Side-chain swaps in a nanobody against a 2Fe-2S domain protein

The starting design was a nanobody set against the loops and a helix of a 2Fe-2S iron-sulfur cluster binding domain-containing protein from Pseudomonadota. Every structure and change in binding here was computed rather than measured.

Target: MARMTVVDRDGKEHAIDAKPGMKLMEILRELDYGVAAICGGLCSCATCHVFIDEAWVARVPKKQSDEQDLLNELPDYQPATSRLSCQVDFTEALDGLKVTIAADT

Starting nanobody: QVQLQESGGGLVQPGGSLRLSCAASGFDFGRYLMYWVRQAPEKGLEWVSTITGKGRDTYYKDSVKGRFTVSRDNAKNTLYLQMNSLKPEDAAQYYCARLQNKGGSELYRGQGTQVTVSS

The two are predicted to dock like this:
Amino acid sequence: MARMTVVDRDGKEHAIDAKPGMKLMEILRELDYGVAAICGGLCSCATCHVFIDEAWVARVPKKQSDEQDLLNELPDYQPATSRLSCQVDFTEALDGLKVTIAADT
Amino acid sequence: QVQLQESGGGLVQPGGSLRLSCAASGFDFGRYLMYWVRQAPEKGLEWVSTITGKGRDTYYKDSVKGRFTVSRDNAKNTLYLQMNSLKPEDAAQYYCARLQNKGGSELYRGQGTQVTVSS
Repeated sequence: MARMTVVDRDGKEHAIDAKPGMKLMEILRELDYGVAAICGGLCSCATCHVFIDEAWVARVPKKQSDEQDLLNELPDYQPATSRLSCQVDFTEALDGLKVTIAADT
Repeated sequence: QVQLQESGGGLVQPGGSLRLSCAASGFDFGRYLMYWVRQAPEKGLEWVSTITGKGRDTYYKDSVKGRFTVSRDNAKNTLYLQMNSLKPEDAAQYYCARLQNKGGSELYRGQGTQVTVSS
């Protein structure tokens, strides 16, 4: 088990435990305050949009072009921190990760 | 107040076509990605299609790709789904949807419109 801090849409921080080896979206979709992920991780809906804490952005894998193209369509896109959580593998290297659930698509 | 109202459903034979419409009000329609989702009996909501706010990009579930076309007219605040070559497995209540901003991962959707495909 690894830990992460999830900041909900009201700004409240939640400390959670999660199993490494899944997509970040799969963890976040199980939370009551989490992401919708309506396309199921196909990079086709942007409902899994999160902001990766700035201390962590360098540790997550780089965006691919399909992810970037969809992110560019979001009105709340932040170039430094925005990710589609279905495109981020949650690994042991990300133990302690901090993410913020995006409020709008 | 966000309002979405679907129309255009009906009964068709396999291979037939329908065009669904969704009238939107209460929000700045052209700023939001819009979705079509559907629900068949004993199933949860199933994502069908996504269209970006300006309509530049469209996305489809694999089983409808090539048969369904999503479009929008932002001047009329209206979302469309053209459904061609309908199959029995496409029968469902169809909803247009927008993601809610607060309170979780829920969707705004209307009452839906029923699509029935009879052999």

Numbering runs sequentially along each chain, with no antibody scheme, and residues are the nanobody's unless marked as the target's. Y35, W47, T50 and L107 gathered around the target's I38–T47 loop. From CDR2, T52 and Y59 reached the helix carrying target L70 and E73, with D57 near that glutamate. CDR3 also met the target's R9, V35, A36 and terminal D104 and T105.

The first round tried N101→Y in CDR3, and the call for predicted binding was flat. Asparagine had rested on target D104. Tyrosine lay against target R9 and A103 and hydrogen-bonded through its backbone to target D104, while S105 lost target V35. The trade brought no clear gain, so the start remained the working design.

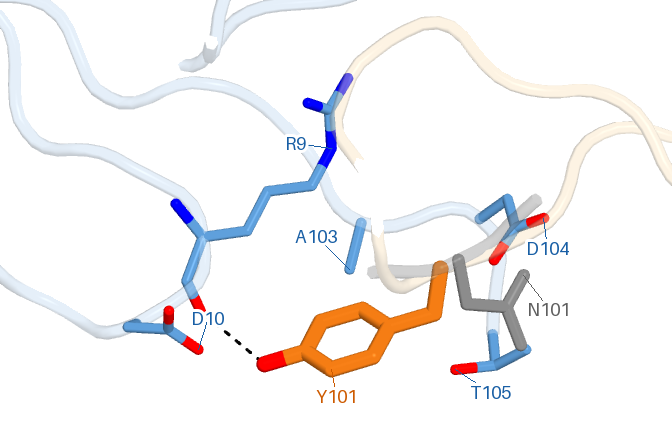
N101→Y near target R9, A103 and D104, with the old side chain gray, the new one orange and target residues blue. Dashes in these pictures mark polar contacts in a single prediction; the text goes by what most predictions agree on, which may be fewer bonds.

Predicted affinity after L33→F/G103→R stood above that of the working design, and both swaps were kept. In CDR1, leucine had only grazed target A46, L70, E73 and L74, whereas phenylalanine settled against them. R103 just brushed target R9. A larger ring filling a mostly hydrophobic patch is the likelier explanation, though neither swap was tried alone.

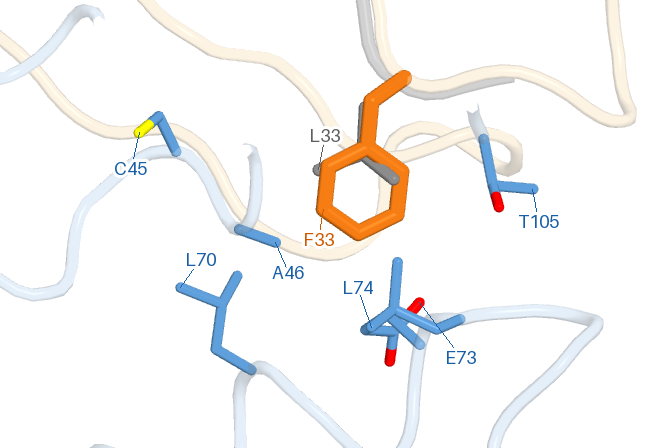
L33→F among target A46, L70, E73 and L74.

F33→Y/L99→F/G104→F rendered the modelled binder far less potent. F33 had occupied that patch, L99 had lain on target T47 and D104, and G104 had skimmed the surface. The variant could not be placed reliably, so crowding by the larger side chains is only a guess.

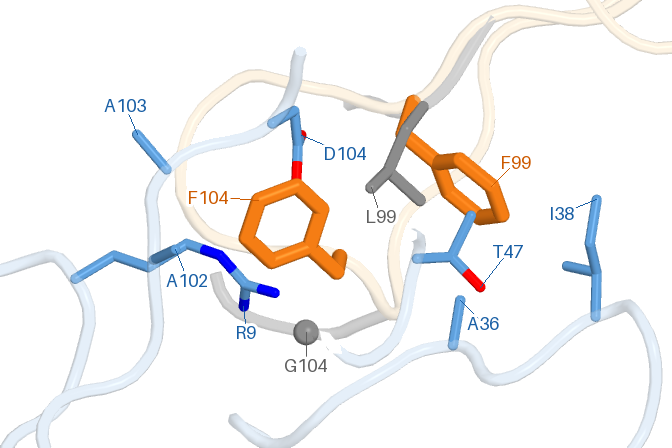
L99→F and G104→F laid onto the earlier pose, near target R9, I38 and T47.

For L99→F/K102→R/R103→H, predicted binding was sharply down. K102 and R103 had been marginal contacts near target R9, and again no dependable pose emerged. Sharing L99→F with the previous round made that swap a suspect without isolating it.

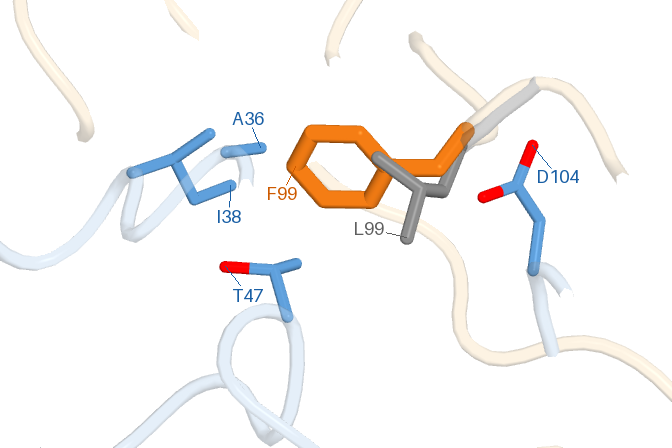
L99→F laid onto the earlier pose, near target A36, I38, T47 and D104.

Computed affinity after R31→T/T50→N/R103→E stood far below the working design's, and the binding mode was uncertain. Both arginines had been peripheral, but T50 had fitted against target S44 and C45, hydrogen-bonding to the serine's backbone. Asparagine can also donate a hydrogen bond, though perhaps not with the geometry needed here.

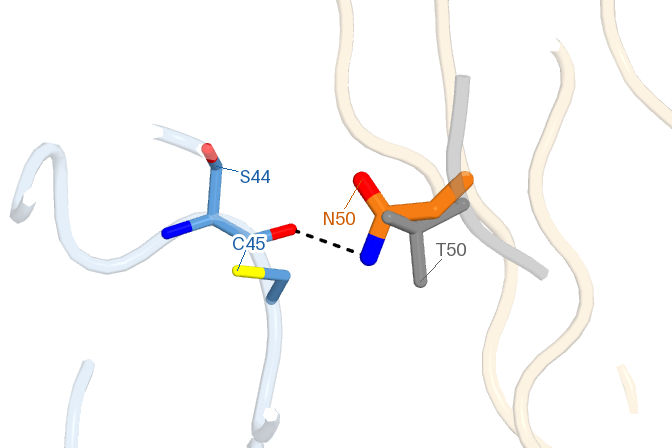
T50→N beside target S44 and C45.

G104→I made the nanobody a weaker predicted binder. Like glycine, isoleucine hardly reached target R9 and D32, but Y35 lost its hydrogen bond to the target C45 backbone and T50 lost its packing on target S44. Glycine may allow a CDR3 shape that a branched residue hinders, with effects further along the interface.

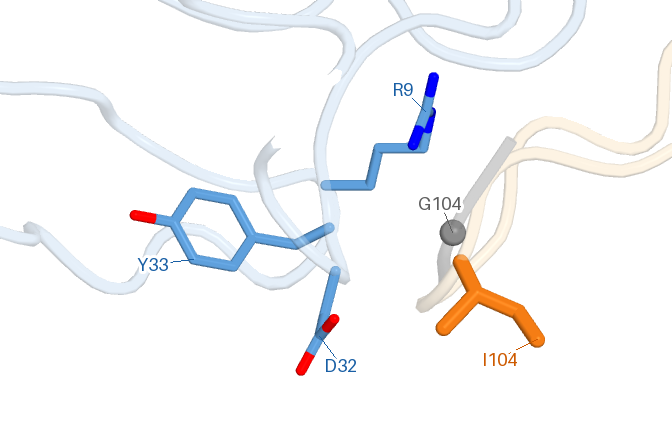
G104→I near target R9, D32 and Y33.

The prediction for F33→L/T52→K/S105→K was a steep drop in binding. The swaps removed the ring from the hydrophobic patch and put long, charged lysines where small residues had met target E73 and A36. Without a trustworthy pose, these effects could not be separated.

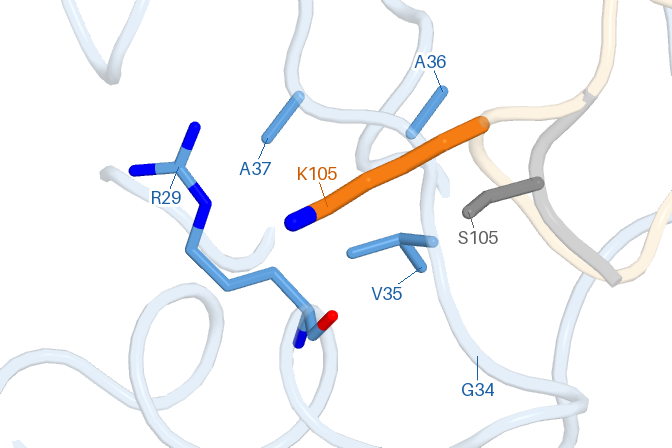
S105→K laid onto the earlier pose, near target V35 and A36.

Predicted affinity after D57→L stood far above the working design's, and the swap was carried forward. Aspartate had held a negative charge close to target E73. Leucine instead packed against target D69 and E73, although L99 lost contact with target D104. The gain probably came from ending the repulsion while covering the carbon portions of those acidic side chains.

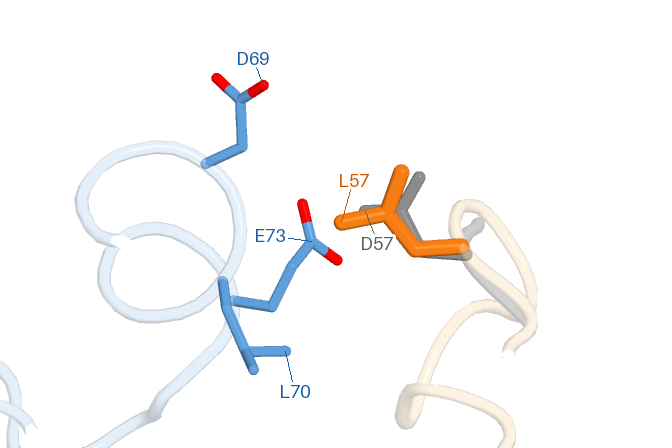
D57→L beside target D69, L70 and E73.

R31→S/R56→Q/L99→W left the binder less potent in the model. R31 had leaned on target P75 and R56 had formed a salt bridge with target E73, but their replacements scarcely reached either. Tryptophan kept target T47 and exchanged target T105 for A36 and I38, while N101 gained packing on target R9. The new contacts apparently did not repay the losses.

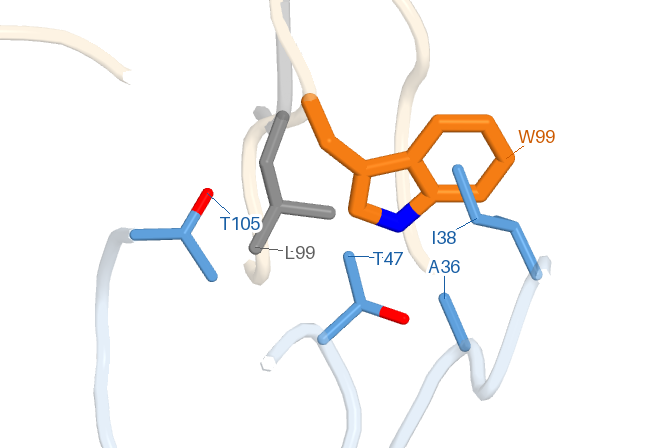
L99→W among target A36, I38, T47 and T105.

With Y35→Q/R56→E/N101→S, computed binding was far down, and no pose was convincing. Y35 had covered target I38, C45 and T47, and N101 had linked target R9 and D104. Besides shrinking both, the round put an acid where R56 had paired with target E73, plausibly restoring repulsion.

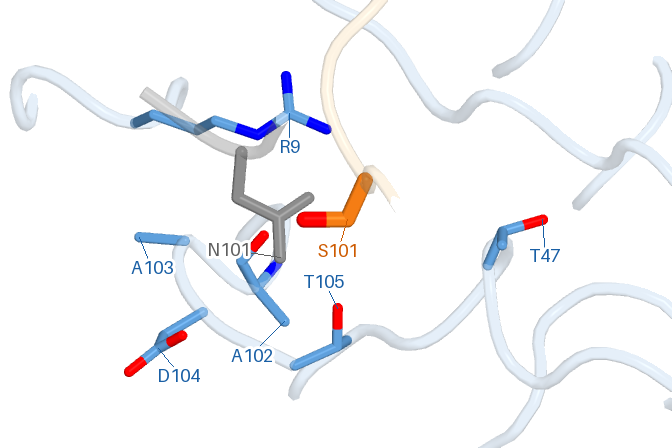
N101→S laid onto the earlier pose, near target R9 and D104.

Expected affinity after R31→I/F33→K/T50→I fell far below that of the working design. The new contacts could not be established. R31 had touched target P75, but likelier costs were a charge facing the hydrophobic patch and the loss of the hydroxyl that bonded to target S44.

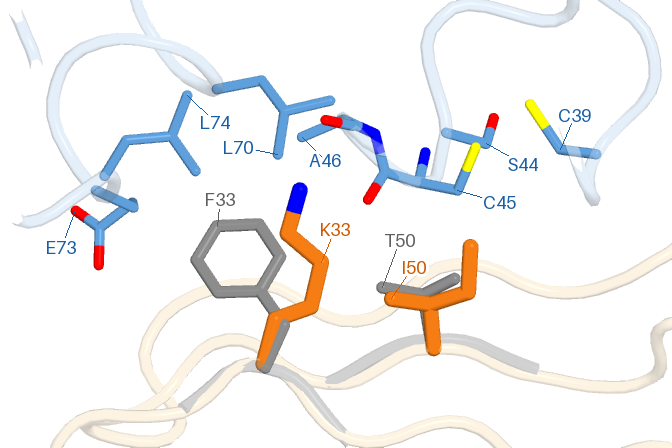
F33→K and T50→I laid onto the earlier pose, near target S44, C45, L70 and L74.

R31→V/Y59→M lowered predicted potency. Valine only grazed target P75, and where tyrosine had spanned target S44 and L70, methionine kept just the serine. L57 picked up target L70 and L99 regained target D104, seemingly too little to compensate.

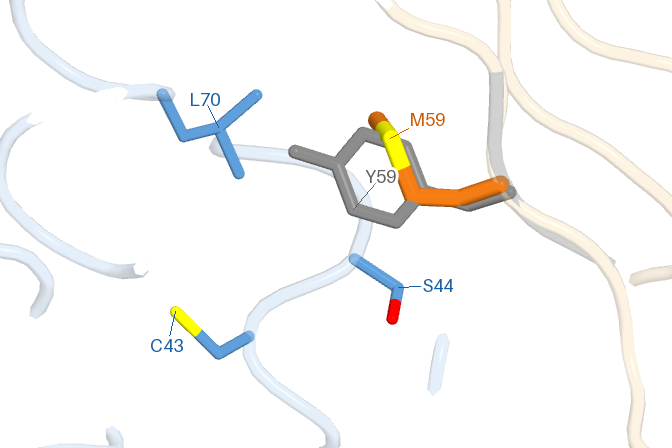
Y59→M beside target C43, S44 and L70.

For F33→T, the call on modelled binding was down. Threonine gave up the ring's packing and merely brushed target C45 and L74. T50 also lost target C45 and N101 its backbone hydrogen bond to target R9, though L99 regained target D104. This lone swap suggested that a small polar residue underfills the patch.

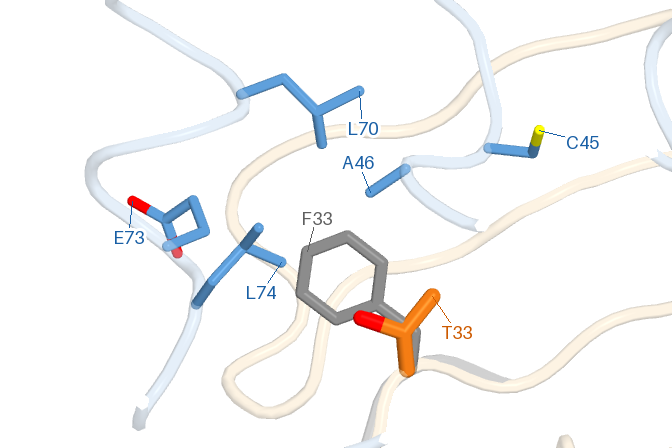
F33→T among target C45, A46, L70 and L74.

Predicted affinity after L57→Y/L99→V/N101→Y stood below the working design's. Y57 kept leucine's partners, while the shorter V99 held target T47 but lost target T105. The backbone hydrogen bond at 101 moved from target R9 to D104, and G104 gained one with target A36. These mixed changes did not clearly explain the decline.

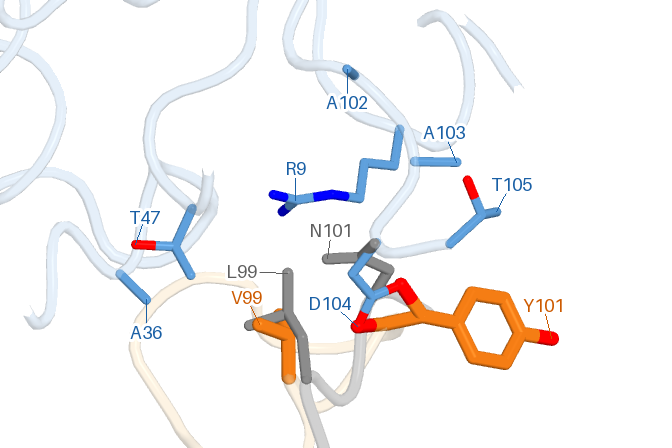
N101→Y and L99→V near target R9, T47, D104 and T105.

Y32→H/Q100→S/N101→K rendered the binder more potent by prediction, and all three joined the working design. Histidine sat more loosely on target T105 than tyrosine had, and serine just reached target A103, where glutamine had no steady partner. K101 stayed on target D104 but lost the bond to target R9, and L99 regained target D104. Lysine beside an aspartate may have helped, but no swap could be credited alone.

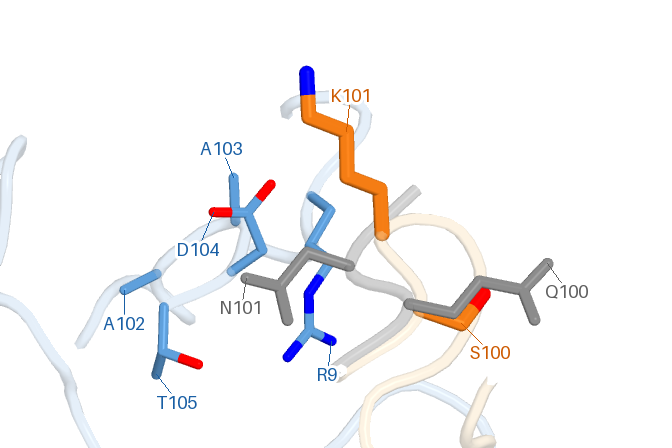
N101→K and Q100→S near target R9, A103 and D104.

For K101→Q, computed binding was flat, and lysine stayed. Glutamine kept the packing on target D104 and added a hydrogen bond to it, so a positive charge did not appear essential there.

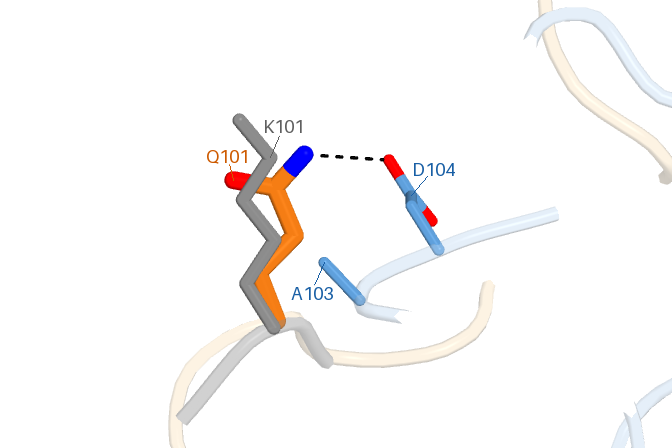
K101→Q beside target A103 and D104.

Modelled affinity after H32→Y/K101→Y/R103→H came out below the working design's. Y32 returned to target T105, Y101 lay on target R9 with a backbone bond to target D104, and position 103 remained peripheral. Both 99 and 101 stopped packing against target D104, which may have been the cost.

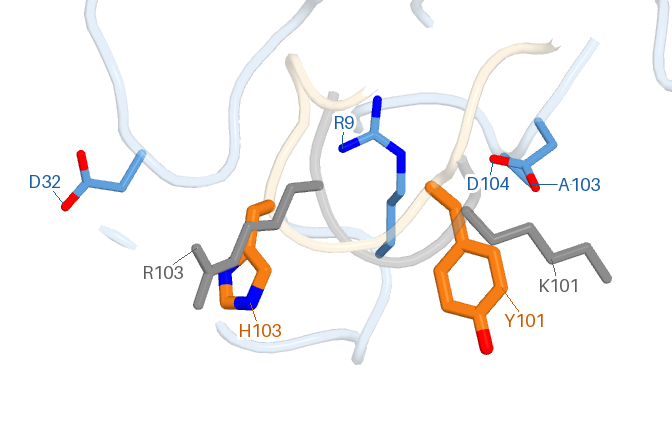
K101→Y and R103→H near target R9, D32 and D104.

F33→V/R98→K left predicted potency about the same and was not adopted. Valine lost the hydrophobic patch but retained the packing and backbone hydrogen bond that F33 now made with target T105. K98 formed a salt bridge with target D104, which arginine had only skimmed, so a gain may have offset a loss.

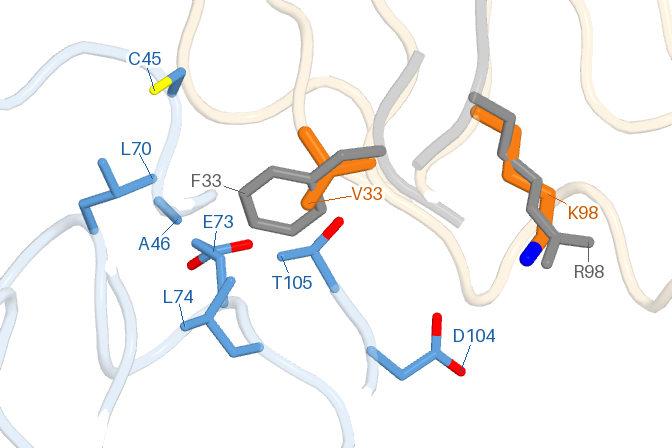
F33→V and R98→K near target L70, L74, D104 and T105.

With Y35→H/G104→L, predicted binding was sharply down. Histidine still met target I38 and C45, but lost tyrosine's packing on target T47 and its hydrogen bonds to target T105 and the C45 backbone. F33, L99 and K101 also lost packing on the target's tail. L104 reached target I38, where glycine had been free, and H32 bonded to the target T105 backbone, apparently without making up the difference. Since G104→I had hurt alone, either swap could have contributed.

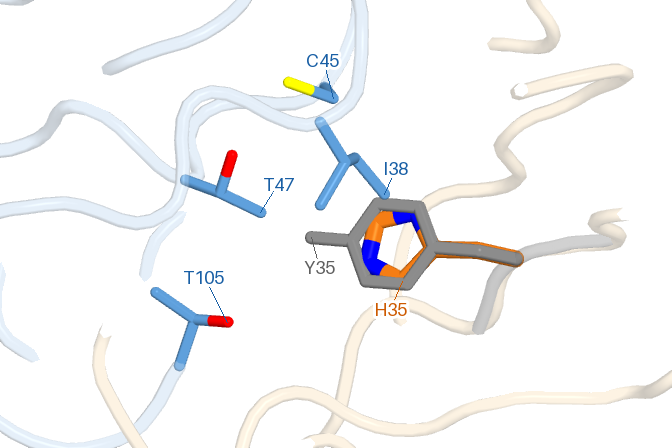
Y35→H among target I38, C45, T47 and T105.

The best design overall carried Y32→H/L33→F/D57→L/Q100→S/N101→K/G103→R. It had a confidently modelled interface and was predicted to bind far better than the start.

Final nanobody: QVQLQESGGGLVQPGGSLRLSCAASGFDFGRHFMYWVRQAPEKGLEWVSTITGKGRLTYYKDSVKGRFTVSRDNAKNTLYLQMNSLKPEDAAQYYCARLSKKRGSELYRGQGTQVTVSS

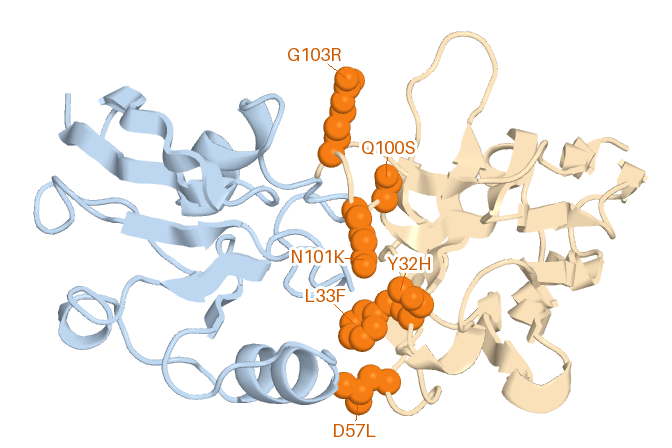
The final complex, with the target pale blue, the nanobody pale orange and side chains that differ from the start as orange spheres.

Against the target's I38–T47 loop, the predictions favored keeping Y35 and T50, which combined packing with hydrogen bonds to its backbone, alongside the unvaried W47 and L107. The patch around target A46, L70 and L74 suited phenylalanine at 33, with Y59 at its edge. Facing acidic target D69 and E73, they favored leucine at 57 and a positive R56. At the target's tail, they favored a medium hydrophobe at 99 and lysine or glutamine at 101.

The predictions argued most directly against an acid at 57, threonine at 33 and bulk at 104. Variants that resized L99 or replaced Y35, T50 or R56 also fared worse, but always alongside other swaps, so those cautions are less certain.